Side-chain changes in a nanobody modelled against poly(3-hydroxybutyrate) depolymerase

A helical methionine, surrounded by nanobody side chains, marked the site on this gammaproteobacterial poly(3-hydroxybutyrate) depolymerase, whose sequence here may represent a single domain. All structures and binding outcomes were predicted from models of the interface, and none was measured.

Target: MSRIQIHRAHAMDHEHALRVADELAREMTAHYDFEWHWEGERLKLRRTGLKGEVAVNPQDIGVDLELGMMLRPFKGRIEQEVVRQLEAILKRHS

Starting nanobody: QVQLVESGGGLVQAGGSLRLSCAASGSVTSSDPMGWYRQAPGKQRELVAAIIFKGRTYYADSVKGRFTLSRDNAKNTVYLQMNSLKPEDTAVYYCNVEADGDYWGQGTQVTVSS

Folding the sequences together gives this model.
């Protein structure tokens, strides 16, 4: 499977959680040159070889990435970086 | 909507070097993943080397330290420098680009004699 799924709980109100998701997208862009845009309350990533979504839910933030064939060897590094960034951001907002 | 032109294959003695090139044209950008696969007779096609966005590279363990992938972004061309070639590197090498679709070259034969 070439899919990364990450969930982290939060106790923030919705507006605050949206700011956290936006901050994550900006950090990920700096590392992986992704382009993010909002579709409603979901952040969508568009890049050849990679699709992603950040979902802001009442009780958690979810990150779902689908990797193309040439990105498969990078799965572990990408997952590790996303977890690291999300946890750091959540700590700053707690 | 992407055209690939491969070159650089051939016959070489073990320990020798070859340089493969793959020029992409059409709907392709310098951020689109590009790389080389190879397929030996009776074996599955395997990813040898890839370059993706931000210039990040991957090499199969069997070629690390011997092969170098580079990209000329102005020409949308990737080069695979193959040093210290071994008989087990004998295969048809295929260029691949992941753009608005998945595009493959026709393949170029690399033969390494002992």
């Amino acid at each position: 499977m070439s899919r990364i799924q990450i969930h982290r709980a939060h106790a923030m109100d919705h507006e605050h959680a949206l700011r956290v998701a936006d901050e994550l997208a900006r950090e990920m862009t700096a590392h992986y040159d992704f382009e993010w845009h909002w579709e409603g309350e979901r952040l969508k990533l568009r890049r050849t070889g990679l699709k992603g979504e950040v979902a802001v839910n009442p009780q958690d933030i979810g990150v779902d990435l689908e990797l193309g064939m040439m990105l498969r060897p990078f799965k572990g590094r990408i997952e590790q970086e996303v977890v690291r960034q999300l946890e750091a951001i959540l700590k700053r907002h707690s | 909507q992407v055209q690939l032109v491969e070159s650089g294959g051939g016959l070489v003695q073990a320990g020798g070097s070859l340089r493969l090139s793959c020029a992409a044209s059409g709907s392709v950008t310098s951020s689109d993943p590009m790389g080389w696969y190879r397929q030996a007779p009776g074996k599955q096609r395997e990813l040898v080397a890839a370059i993706i966005f931000k210039g990040r590279t991957y090499y199969a363990d069997s070629v690390k330290g011997r092969f170098t992938l580079s990209r000329d972004n102005a020409k949308n061309t990737v080069y695979l420098q193959m040093n210290s070639l071994k008989p087990e590197d004998t295969a048809v090498y295929y260029c691949n680009v992941e753009a608005d679709g998945d595009y493959w070259g026709q393949g170029t034969q690399v033969t390494v004699s002992s």

Residues were numbered sequentially along each chain, without an antibody scheme. The methionine, target M70, lay with M69, L71, P73 and F74 in a nonpolar patch bordered by H31, Y32, D33, R47, T48 and R77. Each mutant was made from and compared with the best design so far, called the reference. All changes were in the nanobody.

Mutant 1. V97M changed a CDR3 valine that only grazed target M70. The mutant ranked about level with the reference and was set aside. The methionine also just grazed M70, so its extra length apparently added little.

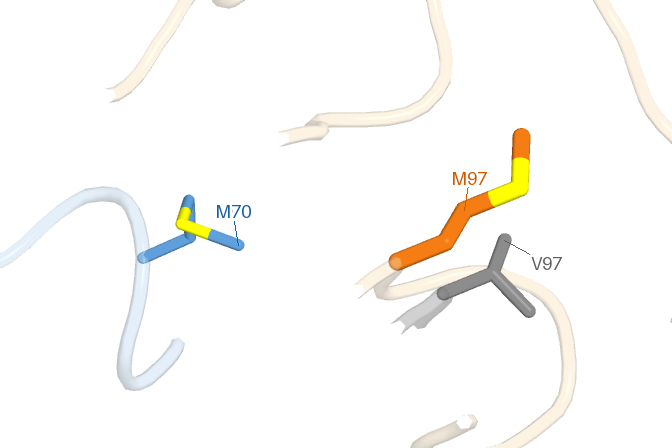
V97M near target M70, with the old side chain gray, the new one orange and target residues blue. Dashes in these pictures mark polar contacts in a single prediction; only those that persist from model to model count as bonds in the text.

Mutant 2. G35Y in CDR1 and V97P in CDR3 replaced two residues at the fringe of target M70. The pair was predicted to bind far worse and was dropped. No reliable binding arrangement emerged. Tyrosine may have crowded the space left by glycine, or proline may have distorted the backbone, but the effects could not be separated.

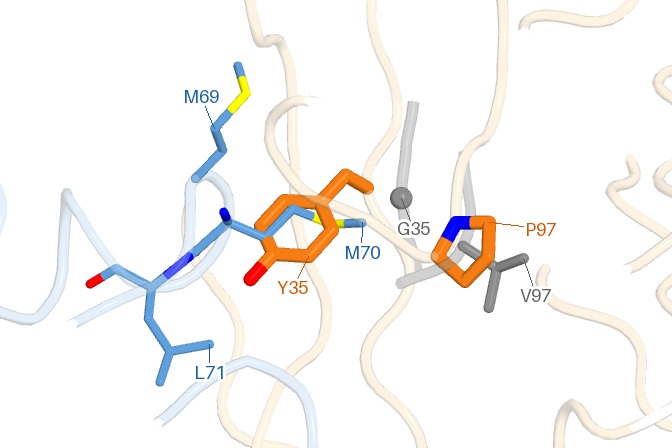
G35Y and V97P laid onto the earlier design's pose, with target M69, M70 and L71.

Mutant 3. N96Q lengthened a CDR3 amide that rested against target M70. Predicted binding was essentially unchanged, and the reference stayed. Glutamine kept the contact, suggesting room for either amide.

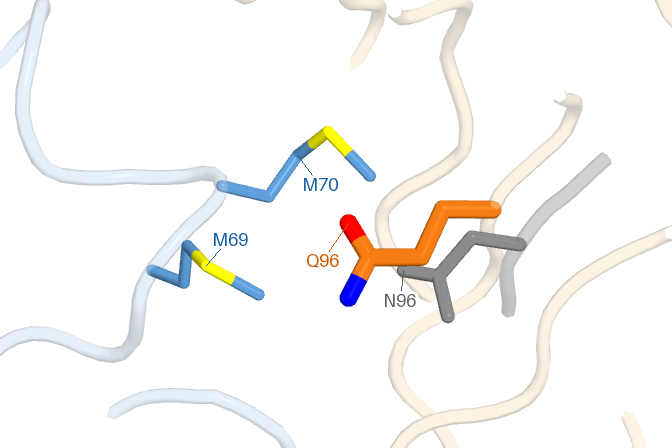
N96Q with target M69 and M70.

Mutant 4. R56L replaced a CDR2 arginine that hydrogen-bonded to the backbone of target H31 and lay against target Y32 and F74. The modelled interaction got stronger, and this mutant became the reference. Leucine kept only the F74 contact, while nanobody K54 reached target H31 and the backbone of nanobody T57 hydrogen-bonded to target R77. A compact nonpolar side chain probably suited the phenyl ring, and removing a positive charge near R77 may also have helped.

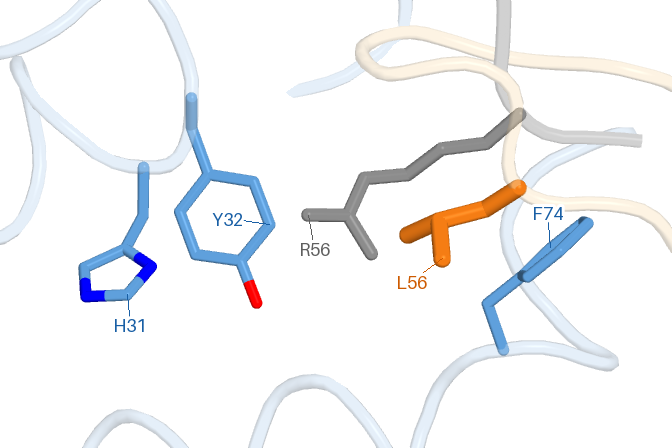
R56L with target H31, Y32 and F74.

Mutant 5. S31T added a methyl group to a CDR1 serine that scarcely reached target R47. The ranking hardly moved, so the change was not kept. Threonine hydrogen-bonded to R47 through both backbone and side chain, but such bonds may gain little where they merely replace bonds to water.

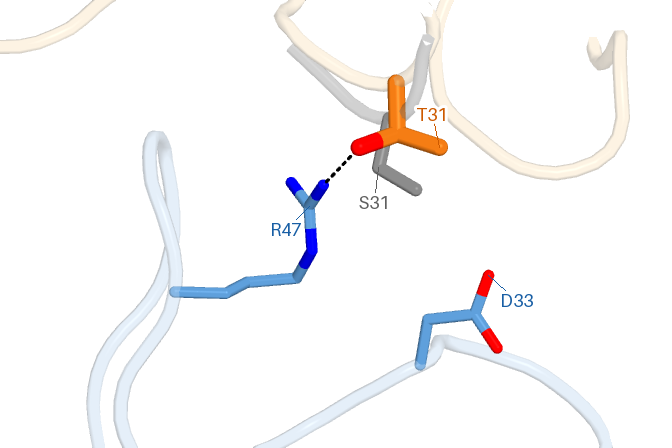
S31T with target D33 and R47.

Mutant 6. S31T was paired with K54G in CDR2. The serine grazed target R47, while the lysine contacted target H31 and Y32 and hydrogen-bonded to the H31 backbone. The mutant was predicted to bind about as well as the reference, which was retained. Threonine again bonded to R47, and glycine only brushed Y32. Since S31T alone had been neutral, the lysine appeared dispensable.

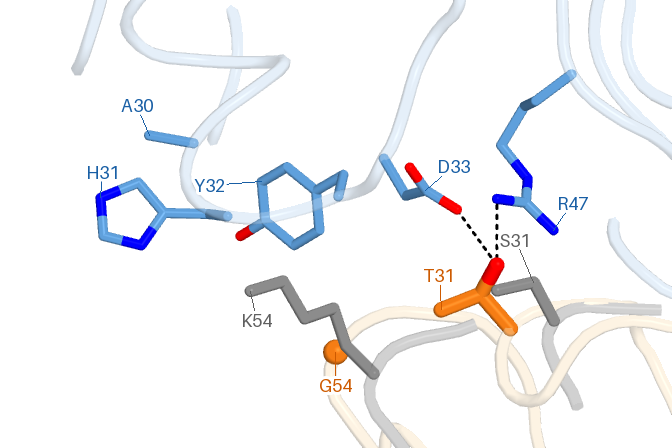
K54G and S31T with target A30, H31, Y32, D33 and R47.

Mutant 7. Y58H replaced a CDR2 tyrosine lying against target P73 and F74. The modelled interaction was of similar strength, and tyrosine stayed. Histidine held both contacts, so a smaller polar ring seemed sufficient.

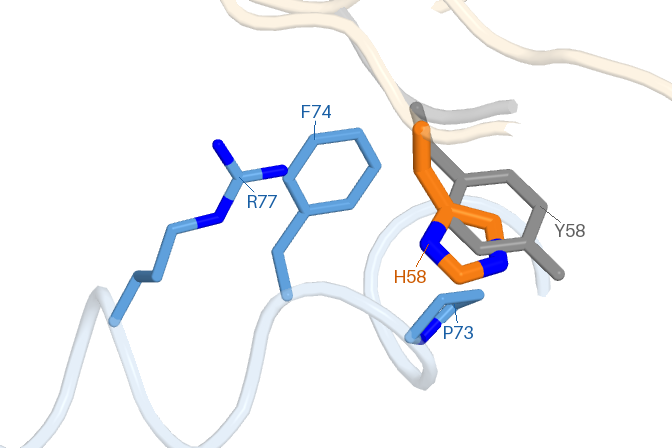
Y58H with target P73, F74 and R77.

Mutant 8. I52V shortened a CDR2 isoleucine that touched target L71 and F74. The change was predicted to diminish binding and was discarded. Valine still reached both residues, but nanobody P33 lost contact with L71. With one carbon fewer, valine probably filled this nonpolar space less snugly.

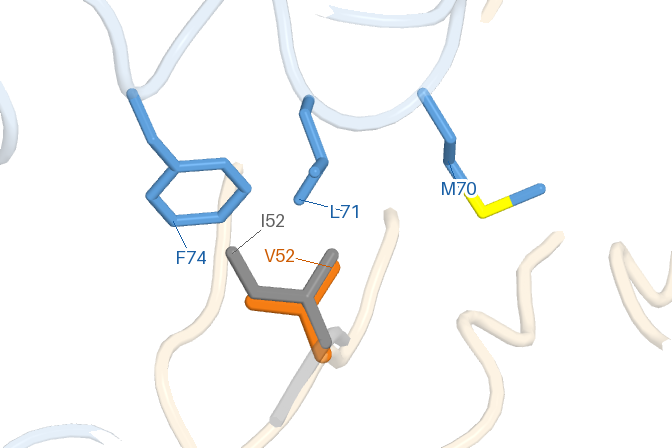
I52V with target M70, L71 and F74.

Mutant 9. S31T was combined with E98L in CDR3. The serine grazed target R47, and the glutamate lay against target M70 and hydrogen-bonded to its backbone. The pair was predicted to boost binding greatly and became the reference. Leucine contacted target T48 and M70 and bonded through its backbone to R47, whereas threonine only brushed target D33. Nanobody D32 traded its contacts with T48 for a salt bridge to R47, and the backbone of nanobody A99 bonded to T48. Because S31T alone had been neutral, E98L was the likelier cause, perhaps by sparing a charge from burial beside methionine, although a joint effect remained possible.

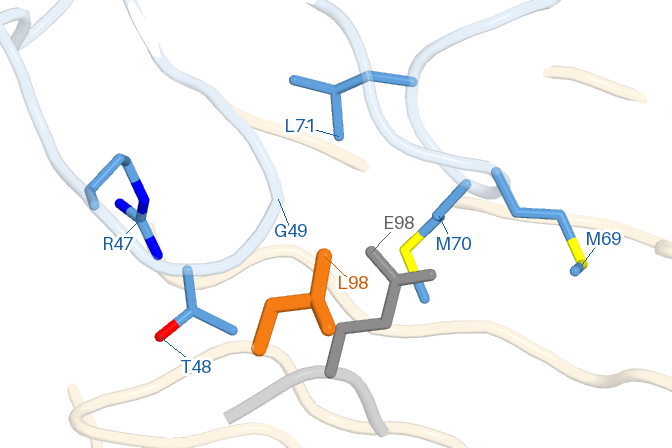
E98L with target R47, T48, G49, M69, M70 and L71.

Mutant 10. F53W and T57Q changed two CDR2 residues. The phenylalanine touched target F34 and L71, and the threonine backbone bonded to target R77. The pair made no clear difference to the ranking and was not adopted. Tryptophan contacted target Y32, R47, L71 and I78, while glutamine lacked the R77 bond and only skimmed target F74. The larger ring evidently fitted, though a gain and a loss may have cancelled.

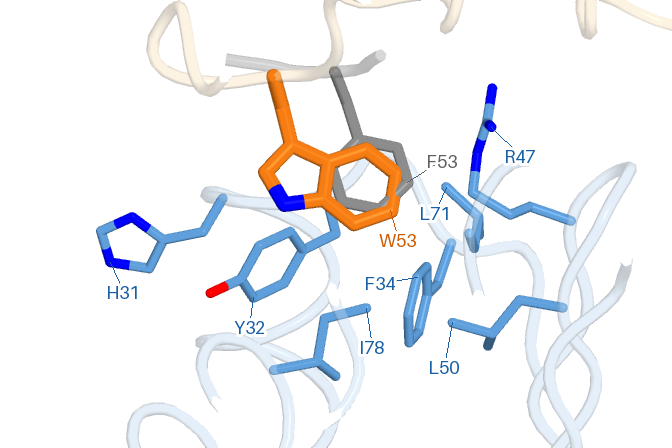
F53W with target H31, Y32, F34, R47, L50, L71 and I78.

Mutant 11. F53V removed the ring that met target F34 and L71, and L56F replaced the leucine beside target F74. The mutant ranked far worse and was rejected. The model could not place it with confidence. A gap at position 53 or excess bulk at 56 could each have been responsible.

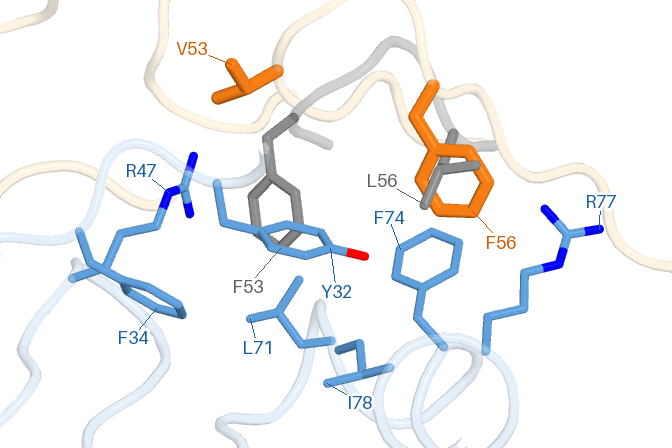
F53V and L56F with target Y32, F34, R47, L71, F74, R77 and I78.

Mutant 12. D32S replaced the aspartate that formed a salt bridge with target R47, and I52N replaced the isoleucine against target F74. Predicted binding fell sharply, and neither change was kept. No dependable model of the complex was obtained. Losing the charge pair and putting an amide in a nonpolar patch were both plausible causes.

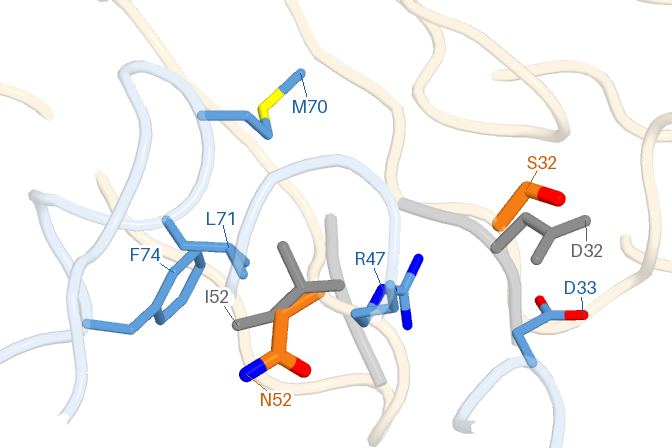
I52N and D32S with target D33, R47, M70, L71 and F74.

Mutant 13. G35A changed the glycine bordering target M70, and Y58E the tyrosine against target P73 and F74. The mutant ranked alongside the reference without replacing it. Alanine made contact with M70, and glutamate kept both of tyrosine's partners while adding a salt bridge to target R77. Lost contacts, including that of nanobody L47 with M70, may have offset these additions.

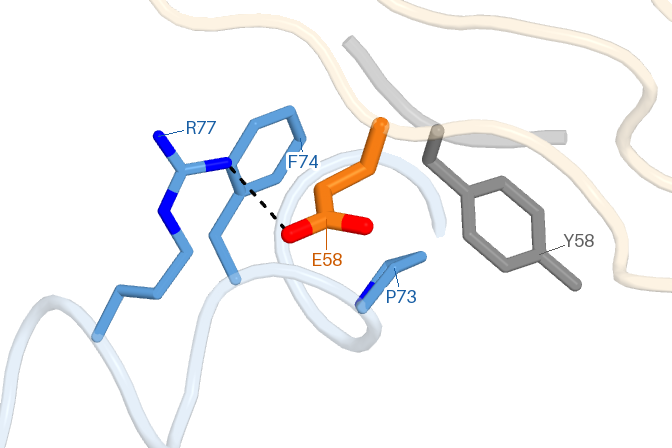
Y58E with target P73, F74 and R77.

Mutant 14. Y58M exchanged the same tyrosine, beside target P73 and F74, for a flexible nonpolar chain. The modelled interaction got much weaker, and the change was dropped. Methionine kept both contacts, but nanobody Y37 lost target M69, and nanobody L47 and A50 lost target M70. Tyrosine, histidine and glutamate all have a flat, polar end that methionine lacks, which may have mattered, though the local contacts did not explain the loss.

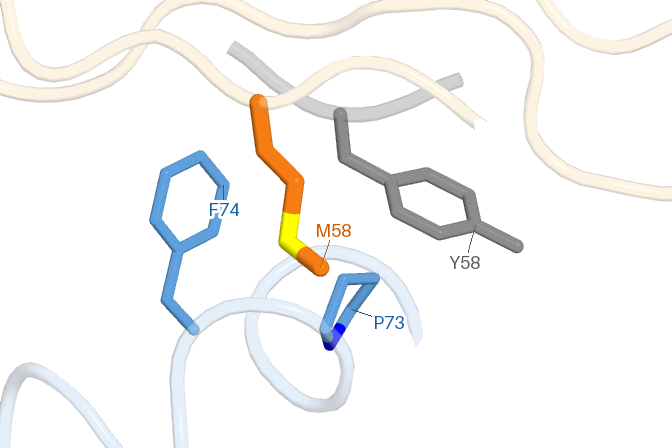
Y58M with target P73 and F74.

Mutant 15. L56F, on its own, enlarged the leucine that touched target F74. It was predicted to bind far worse and was not retained. Phenylalanine reached target Y32 and R77 as well as F74, so more contact did not mean a better fit, possibly because the rigid ring was too bulky. This change alone could have accounted for the poor ranking of mutant 11.

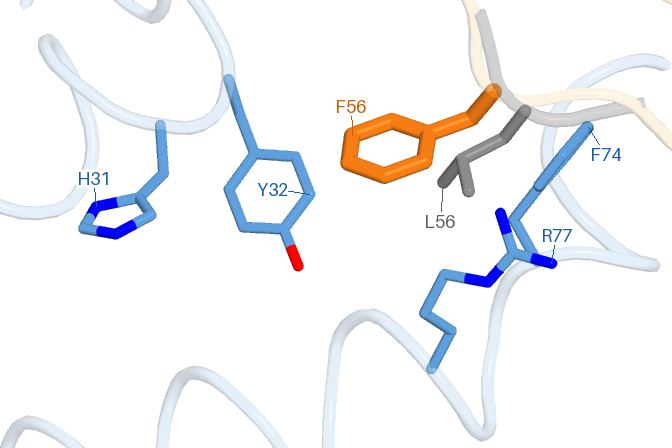
L56F with target H31, Y32, F74 and R77.

Mutant 16. G101L added a side chain to a CDR3 glycine that lightly touched target T48. The mutant ranked far below the reference and was discarded. Leucine found no consistent partner, and the nanobody shifted on the target, losing the salt bridge from its D32 to target R47 and its framework contacts with target M69 and M70. The loop may have needed glycine's flexibility or small size.

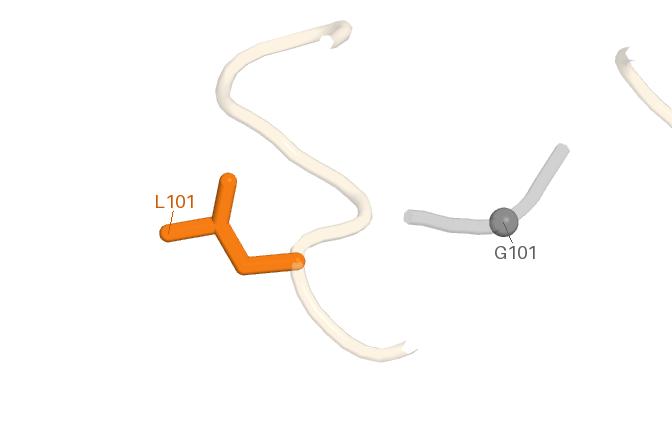
G101L, with the old binder laid onto the new pose and no target residue close enough to draw.

Mutant 17. L56R restored arginine in place of the leucine against target F74, and D100E lengthened a CDR3 aspartate that grazed target T48. Together they were predicted to diminish binding severely, and the reference stood. Arginine bonded to the backbone of target H31 and touched target Y32 but no longer F74, while the glutamate backbone bonded to T48. The loss agreed with the preference for leucine in mutant 4, although D100E may have contributed.

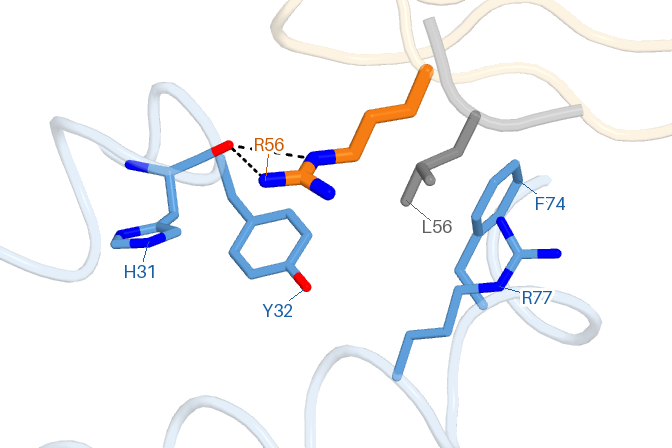
L56R with target H31, Y32, F74 and R77.

The best design overall was mutant 9, which carried S31T, R56L and E98L. It ranked far better than the starting nanobody, and its interface was predicted with moderate confidence.

Final nanobody: QVQLVESGGGLVQAGGSLRLSCAASGSVTSTDPMGWYRQAPGKQRELVAAIIFKGLTYYADSVKGRFTLSRDNAKNTVYLQMNSLKPEDTAVYYCNVLADGDYWGQGTQVTVSS

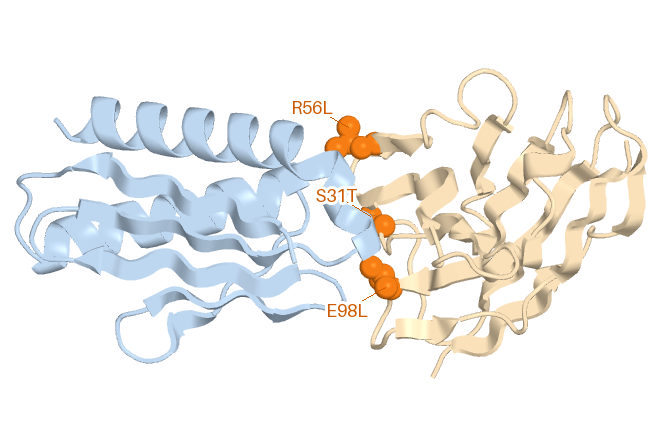
The final complex, with the target pale blue, the nanobody pale orange and side chains that differ from the start as orange spheres.

The predictions favored well-fitted nonpolar side chains over target M70, L71 and F74. On the nanobody, that meant leucine at 56, isoleucine rather than valine at 52 and probably leucine at 98, supported by framework Y37 and L47 against target M69 and M70. Position 53 held a large aromatic ring in every well-ranked design, and position 58 accepted tyrosine, histidine or, alongside G35A, glutamate. At the polar rim, the best design paired nanobody D32 with target R47 and made backbone hydrogen bonds to target R47, T48 and R77, though none of these was tested in isolation. Threonine at nanobody position 31 and lysine at 54 appeared optional.

The models argued against phenylalanine or arginine at 56, methionine at 58 and leucine in place of G101, and against the pairs G35Y with V97P and D32S with I52N. Added hydrogen bonds or contacts alone did not reliably improve predicted binding.